Interviewer: The target is a helix-turn-helix domain from Thermoanaerobacter: MEERGRLFGIILKAKQGDKEAIEEIIKRFESLIMGSIKDVDEEIKEELRQDLIEIIIKAVKNFKTN

The starting minibinder is: SRKKLIIKRYSILLKNVKEEIDEEEDKDDEDDDEVLLYAAIYQTLVPQYLELKKEEKDDENEDEIEEDEKEAEKIEKILKILVKKVEKKDQ

This is the structural model for those sequences.
Amino acid sequence: MEERGRLFGIILKAKQGDKEAIEEIIKRFESLIMGSIKDVDEEIKEELRQDLIEIIIKAVKNFKTN
Amino acid sequence: SRKKLIIKRYSILLKNVKEEIDEEEDKDDEDDDEVLLYAAIYQTLVPQYLELKKEEKDDENEDEIEEDEKEAEKIEKILKILVKKVEKKDQ
């Protein structure tokens, strides 16, 4: 059993529900998320950010490791 | 509507992630782990996005759905290459 890349191992831990791994993934996607909502009204920007974060979390949990 | 707004911002997120994947392909191998992460997440994001778009049922969505499916196939090929690369490094 060899070590896979550090980030790939983080995905595996996040899939198991590891909160620190989930936060690490969110951090890496945060600039991409903010870029996708940068022109949205500030009144709804934070809510959309949270929606996209939950989408990322769901995607990680659905990731197939085989 | 709120649903259309989410779908639009989701599509922009997909484009941003794909752009990161394309940029990392042109660079040195040092960022293979990040490209692997982005490709893996992109591949799981697309099915969720396509499901949302199919619920809208309009003509604009049909063209975008077909285009998104083609991009997903391209990203899947990239992901297979990256997984092989990581496995080689582990040997």
């Amino acid at each position: 059993m060899e070590e896979r890349g550090r980030l790939f191992g983080i995905i595996l831990k996040a899939k198991q529900g590891d909160k620190e791994a989930i936060e690490e993934i969110i951090k890496r996607f945060e600039s991409l998320i903010m870029g996708s909502i940068k022109d949205v009204d500030e009144e709804i920007k934070e809510e959309l950010r949270q929606d996209l974060i939950e989408i990322i979390i769901k995607a990680v949990k659905n990731f197939k490791t085989n | 509507s709120r649903k259309k707004l989410i779908i639009k911002r989701y599509s922009i997120l997909l484009k941003n992630v794909k752009e990161e994947i394309d940029e990392e392909e042109d660079k040195d191998d040092e960022d293979d782990d990040e490209v692997l992460l982005y490709a893996a997440i992109y591949q799981t994001l697309v099915p969720q996005y396509l499901e949302l778009k199919k619920e809208e049922k309009d003509d604009e969505n049909e063209d975008e759905i077909e285009e998104d499916e083609k991009e997903a196939e391209k990203i899947e090929k990239i992901l297979k290459i990256l997984v092989k690369k990581v496995e080689k490094k582990d040997q």

Designer: Every structure and change in binding here is a computed prediction, not a measurement.

Interviewer: What does R2H/L13F/L45H do to the binder?

Designer: R2 forms salt bridges with the target's E47 and D51, L13 touches its L32, I33 and L52, and L45 its I55, I56 and A59. The swaps are expected to reduce affinity sharply. No reliable pose emerges, perhaps because a bulky ring and a polar one fit poorly where leucines met hydrophobic surface.

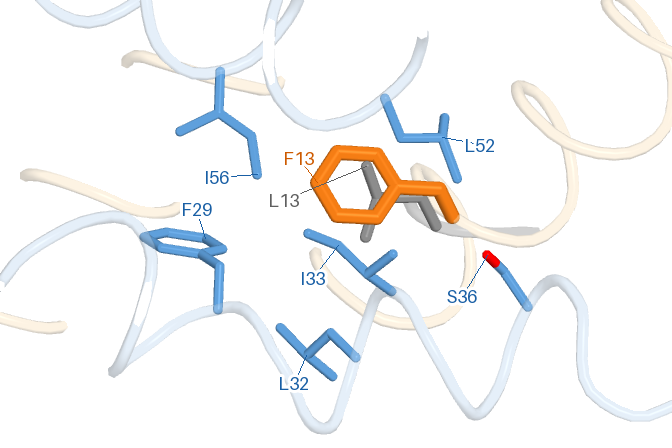
L13F near target L32, I33 and L52, with the old side chain gray, the new one orange and target residues blue. Each close-up shows one of several predicted models, with close polar atoms joined by dashes; the description keeps to bonds found in a majority of the models.

Interviewer: And L5M/L13A/I41V, again from the start?

Designer: Besides L13's contacts, this involves L5 against target L48, and I41 against target F29 and V60. Predicted affinity is greatly reduced, and the binder's placement is uncertain. Shortening both L13 and I41 may leave hollows in the interface.

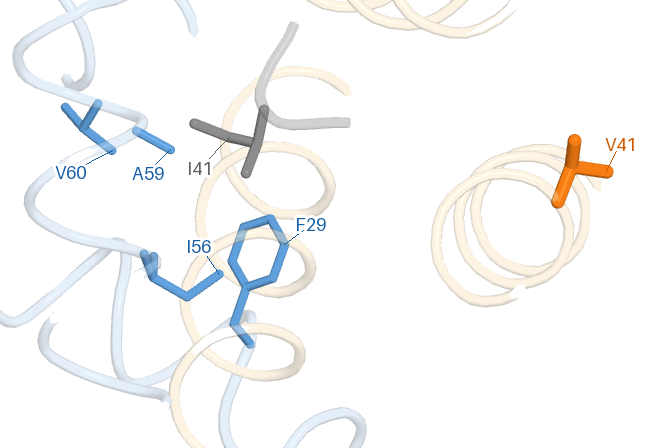
I41V beside target F29 and V60.

Interviewer: How about R9K/L45K/E87Q?

Designer: R9 hydrogen-bonds to the target's S36 backbone and pairs with its D39. L45 covers the patch around target I55, while E87, in helix 3, has no steady partner. This trial is expected to reduce affinity severely. There is no dependable pose, but a lysine charge on that hydrophobic patch is a plausible cost.

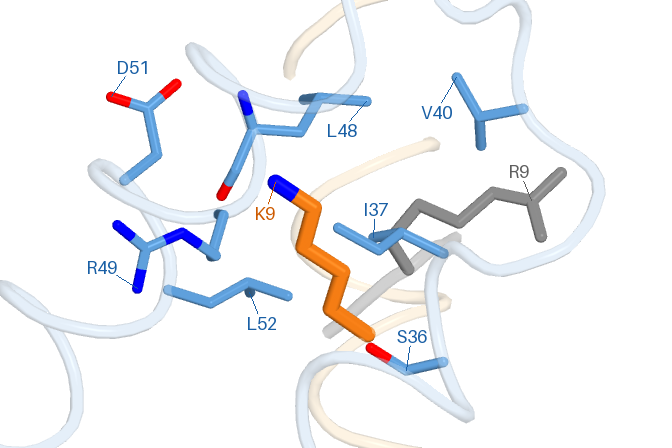
R9K with target S36, I37 and V40.

Interviewer: What happens with R2H/N16L/A40I/D90R?

Designer: R2 holds its salt bridges, N16 touches target L32 and bonds to its backbone, A40 meets target F63, and D90 grazes target R4. The set is expected to enhance affinity and becomes the running best. L16 lies against the target's F29, L32 and I33, and I40 against its F8, I11 and F63. H2 has no steady contact, and R90 brushes target F8. The pose shifts, pairing R9 with target D51. Added hydrophobic burial probably outweighs the lost bonds, though no swap is isolated.

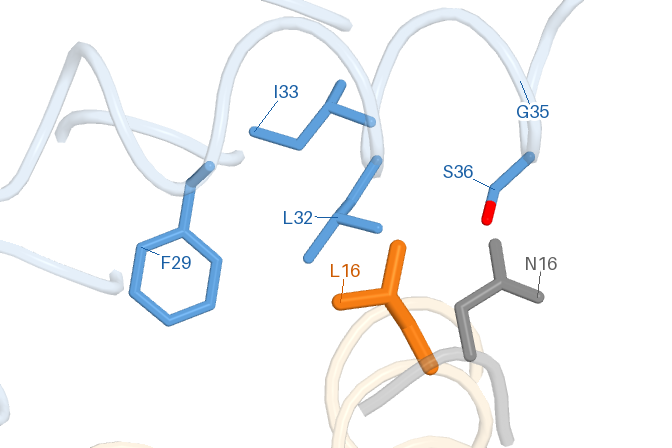
N16L among target F29, L32 and I33.

Interviewer: Building on that, what of R9A/I12N/T44N?

Designer: R9 and I12 share the target's L48 and L52, with R9 also bridging to its D51, and T44 touches its A59, N62 and F63. Expected affinity is reduced. A9 hardly reaches the target, N12 bonds to the target's S36 backbone, and N44 keeps only its A59. Helix 1 probably suffers from losing both a charge pair and nonpolar cover.

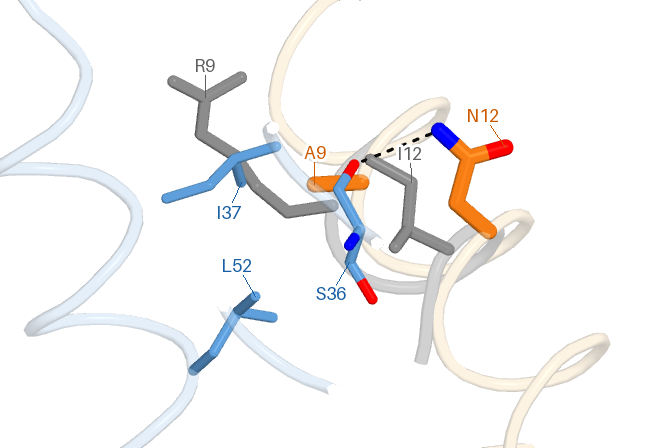
R9A/I12N near target S36, I37 and L52.

Interviewer: Where does L16K/E20N/E34Y/L36S lead?

Designer: L16 and E20 both touch target L32, E34 pairs with target R28, and L36 rests on target F8. A large reduction in affinity is expected. In a shifted pose, K16 loses target F29 and I33, N20 barely makes contact, Y34 trades the salt bridge for target L7, and S36 has no steady partner. Making two interface leucines polar likely sacrifices burial.

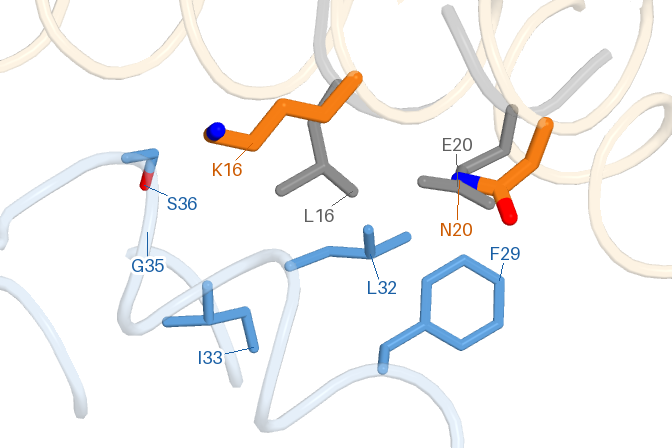
L16K/E20N beside target F29, L32 and G35.

Interviewer: And L13Y/E30D/Y38A/I41P?

Designer: L13 now sits against the target's L52, I55 and I56, Y38 and I41 meet its F29, and the binder's loop residue E30 skims target R4. The swaps are expected to reduce affinity drastically, and no convincing complex forms. Proline may disrupt helix 2, alanine removes an aromatic contact, and tyrosine may crowd position 13.

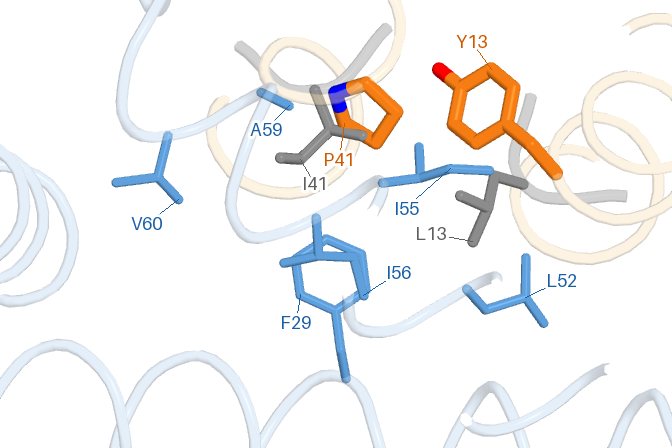
I41P/L13Y with target F29, L52 and I56.

Interviewer: What comes of L36T/L37F/I41L?

Designer: Along helix 2, L36 touches target F8, L37 target L7, I11 and F29, and I41 target F29. Modelled affinity is much reduced. T36 lets go, while F37 and L41 keep the same partners. Uncovering target F8 or altering side-chain shape could matter, but the contacts don't fully explain so large a loss.

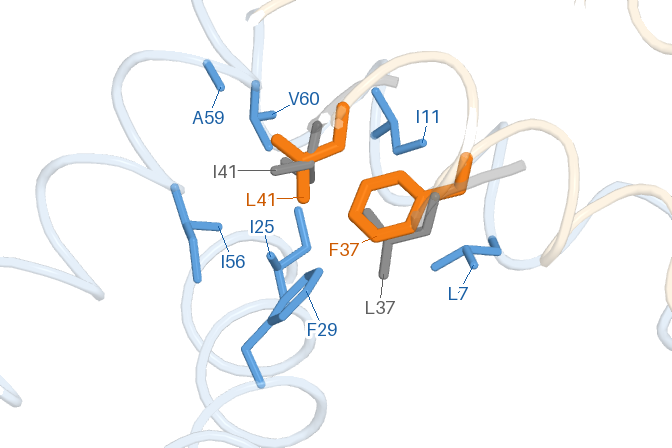
L37F/I41L against target L7, I11 and F29.

Interviewer: How does R9Y/L16F/E30W/T44V fare?

Designer: R9 pairs with target D51, L16 covers target F29, L32 and I33, E30 grazes target R4, and T44 lies by target A59. The combination is expected to reduce affinity strongly. Y9 replaces the salt bridge with a hydrogen bond, and F16 leaves the target's F29 and I33 for its G35 and S36. W30 finds no steady partner, and V44 retains threonine's contacts. Phenylalanine may be too large for leucine's niche.

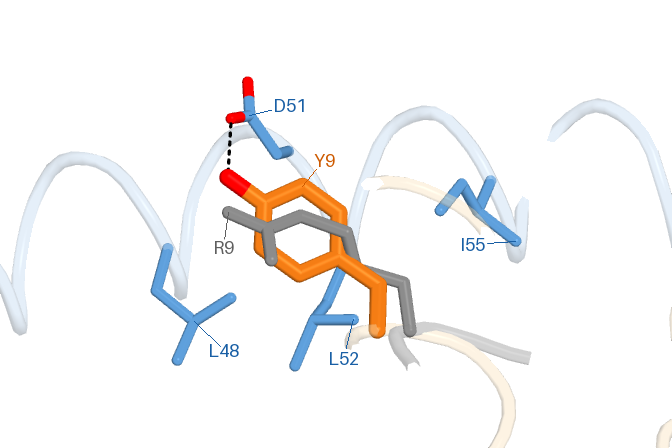
R9Y near target L48, D51, L52 and I55.

Interviewer: What about L16R/E30A/L37E?

Designer: L16 and L37 flank target F29, while E30 is peripheral. The prediction is reduced affinity. The binder docks differently, with R16 near the like charge of target K38, E37 keeping only target L7, and A30 free. Charges seem ill suited to this nonpolar surface.

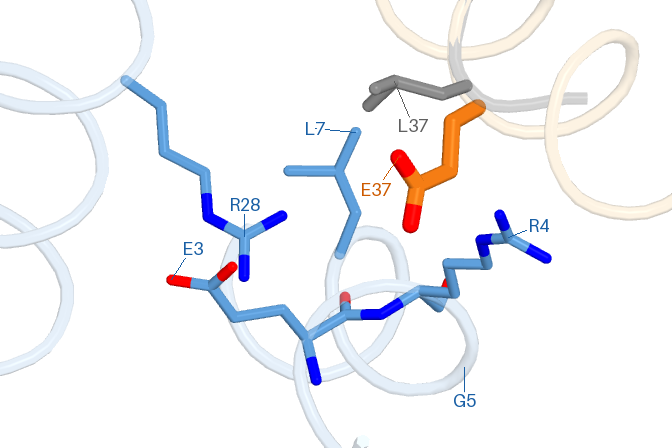
L37E with target L7 and R28.

Interviewer: And D33E/I40G/T44N?

Designer: D33 bonds to the target's backbone at G5, R6 and L7, I40 touches its F8, I11 and F63, and T44 its A59, N62 and F63. These swaps are expected to enhance affinity, so all three join the running best. E33 bonds to the backbone of target L7 and F8 and lies against both, and N44 bonds to the target's N62 backbone. G40 makes little contact, but L36 and I41 now reach target F63. The new bonds and extra room may seat helix 2 better. T44N also appeared in a losing trial, so credit stays with the set.

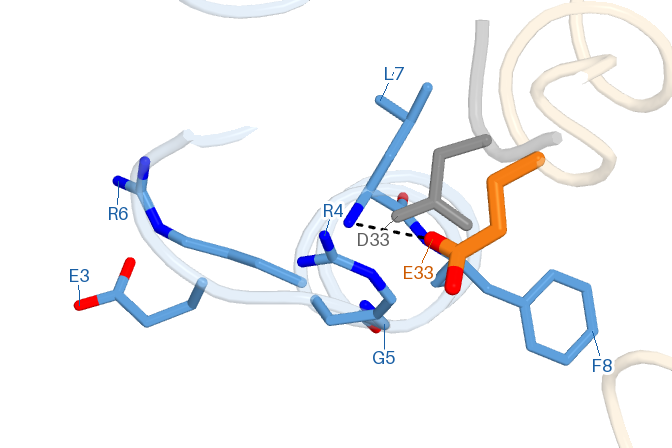
D33E beside target G5, R6, L7 and F8.

Interviewer: From there, what does R9M/E34M/L37F/Y38R do?

Designer: R9 and E34 form salt bridges with target D51 and R28, while L37 and Y38 press on target F29. Affinity is expected to be heavily reduced. With no trustworthy pose, I can only suspect the loss of both charge pairs and a disturbed hydrophobic cluster.

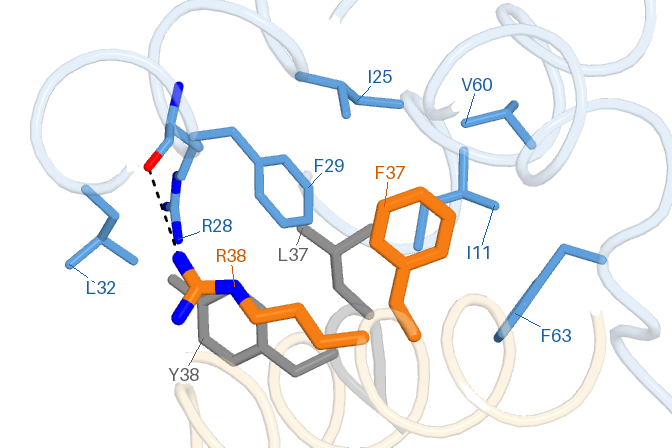
L37F/Y38R among target I25, R28, F29 and L32.

Interviewer: What is the effect of H2Y/Y10L/E64D?

Designer: Y10 touches target I55, and H2 and E64 have no steady partners. The trial is expected to reduce affinity. Y2 gains hydrogen bonds to the target's D51 and L48 backbone, and L10 adds its L52. However, R9 loses its salt bridge, and both R9 and L13 leave target L52. Gains at the edge may not repay those losses.

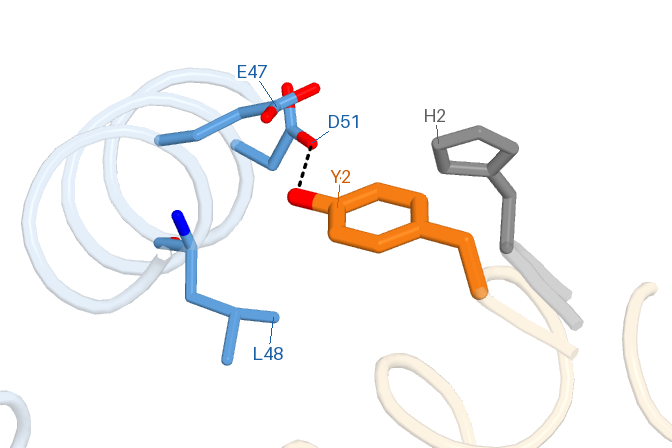
H2Y near target E47, L48 and D51.

Interviewer: How about D28P/Y38H/L79K/R90N?

Designer: D28 sits free in a loop, Y38 covers target F29 and L32, L79 grazes target K64, and R90 rests on target F8. Predicted affinity is essentially unchanged, and the running best stays. P28 remains free, H38 keeps target F29, K79 bonds to the target's K64 backbone, and N90 makes only glancing contact. Small gains and losses may cancel.

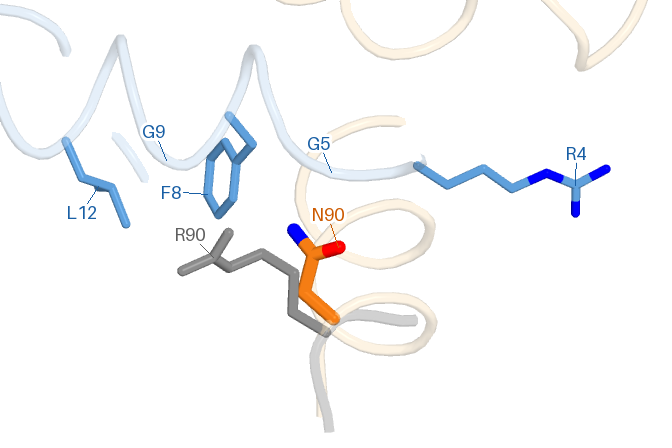
R90N with target R4, G5 and F8.

Interviewer: And L13S/L16I/L37M?

Designer: L13 contacts the target's I33, L52, I55 and I56, L16 its F29, L32 and I33, and L37 its L7, I11, I25 and F29. A steep reduction in affinity is expected. The pose is unresolved, though small, polar serine seems unlikely to fill leucine's place.

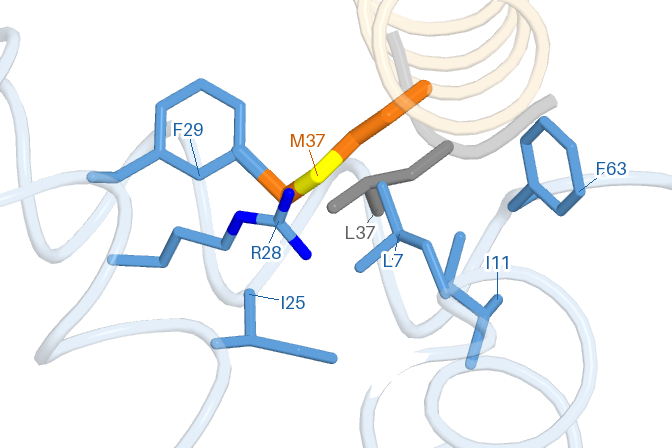
L37M among target L7, I11, I25 and F29.

Interviewer: What follows from V17E/E20R/L37F/L45W?

Designer: V17 and L37 touch target F29, E20 target L32, and L45 target I55. This set is expected to reduce affinity greatly, and the binder finds no clear seat. A charge beside target F29 and two larger rings could each disturb the packing.

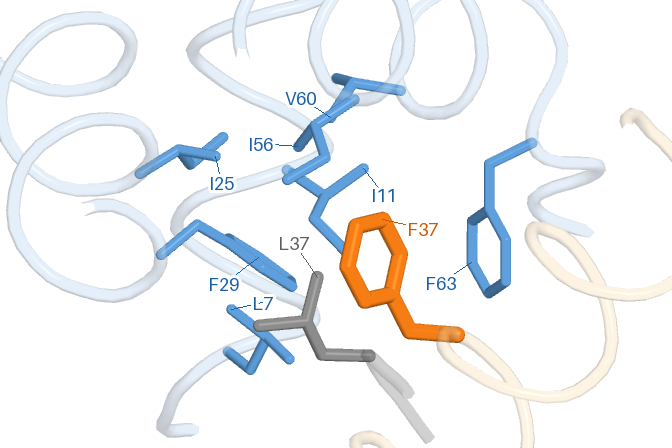
L37F beside target L7, I11, I25 and F29.

Interviewer: What of L13D/L16I/L36H/E87A?

Designer: L13 and L16 share target I33, while L36 and E87 share target F8. Computed affinity is sharply reduced, without a credible pose. Burying aspartate at position 13 would probably be costly, although the other swaps may contribute.

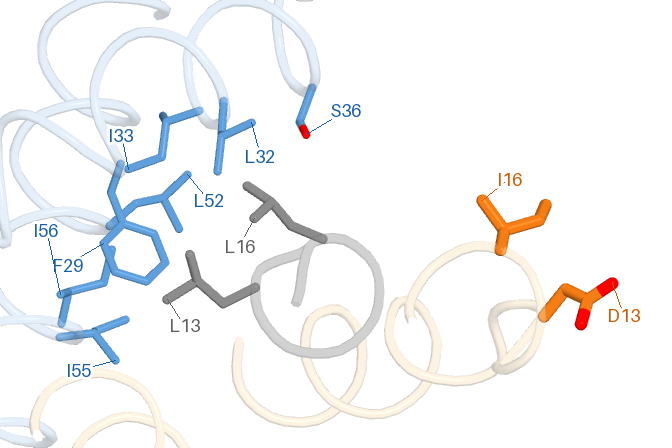
L16I/L13D near target F29, I33, L52 and I56.

Interviewer: And E33G/L37V/K80E?

Designer: E33 bonds to the target's L7 and F8 backbone, L37 sits among its L7, I11, I25 and F29, and K80 has no steady contact. The swaps are expected to reduce affinity severely. No firm pose emerges, but glycine cannot make those side-chain bonds, and valine may be too short.

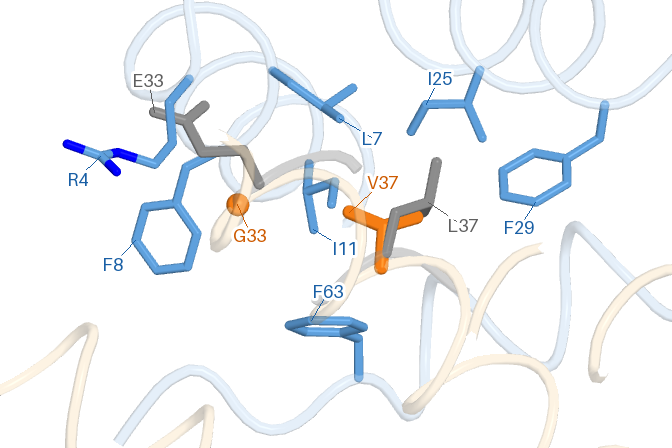
L37V/E33G with target L7, F8, I11 and F29.

Interviewer: Which design is best overall?

Designer: The one carrying R2H/N16L/D33E/A40G/T44N/D90R, which together are expected to enhance affinity greatly over the start. Its interface is confidently predicted, and its sequence is: SHKKLIIKRYSILLKLVKEEIDEEEDKDDEDDEEVLLYAGIYQNLVPQYLELKKEEKDDENEDEIEEDEKEAEKIEKILKILVKKVEKKRQ

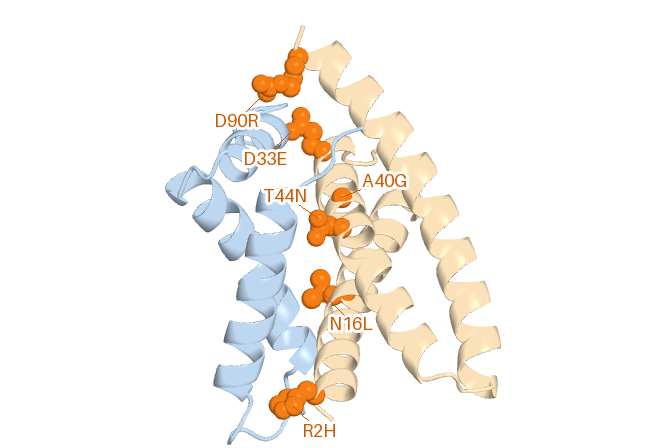
The final complex, with the target pale blue, the binder pale orange and side chains that differ from the start as orange spheres.

Interviewer: What does this target want from a binder?

Designer: The predictions favor two helices laying closely fitted hydrophobic side chains across it. Leucines at binder positions 13, 16 and 37 carry the center, around the target's F29, I33 and L52. L36 and I41 cover target F63, and L45 meets target I55. At the rim, they favor R9 and E34 pairing with target D51 and R28, and E33 and N44 bonding to target backbone. Alongside those last two, position 40 can be as small as glycine.

Because the swaps came in groups, single-position lessons are inferences. Still, the predictions favor keeping both salt bridges, and avoiding charges on the hydrophobic face, proline within helix 2, and either aromatic rings or shorter side chains in place of the central leucines.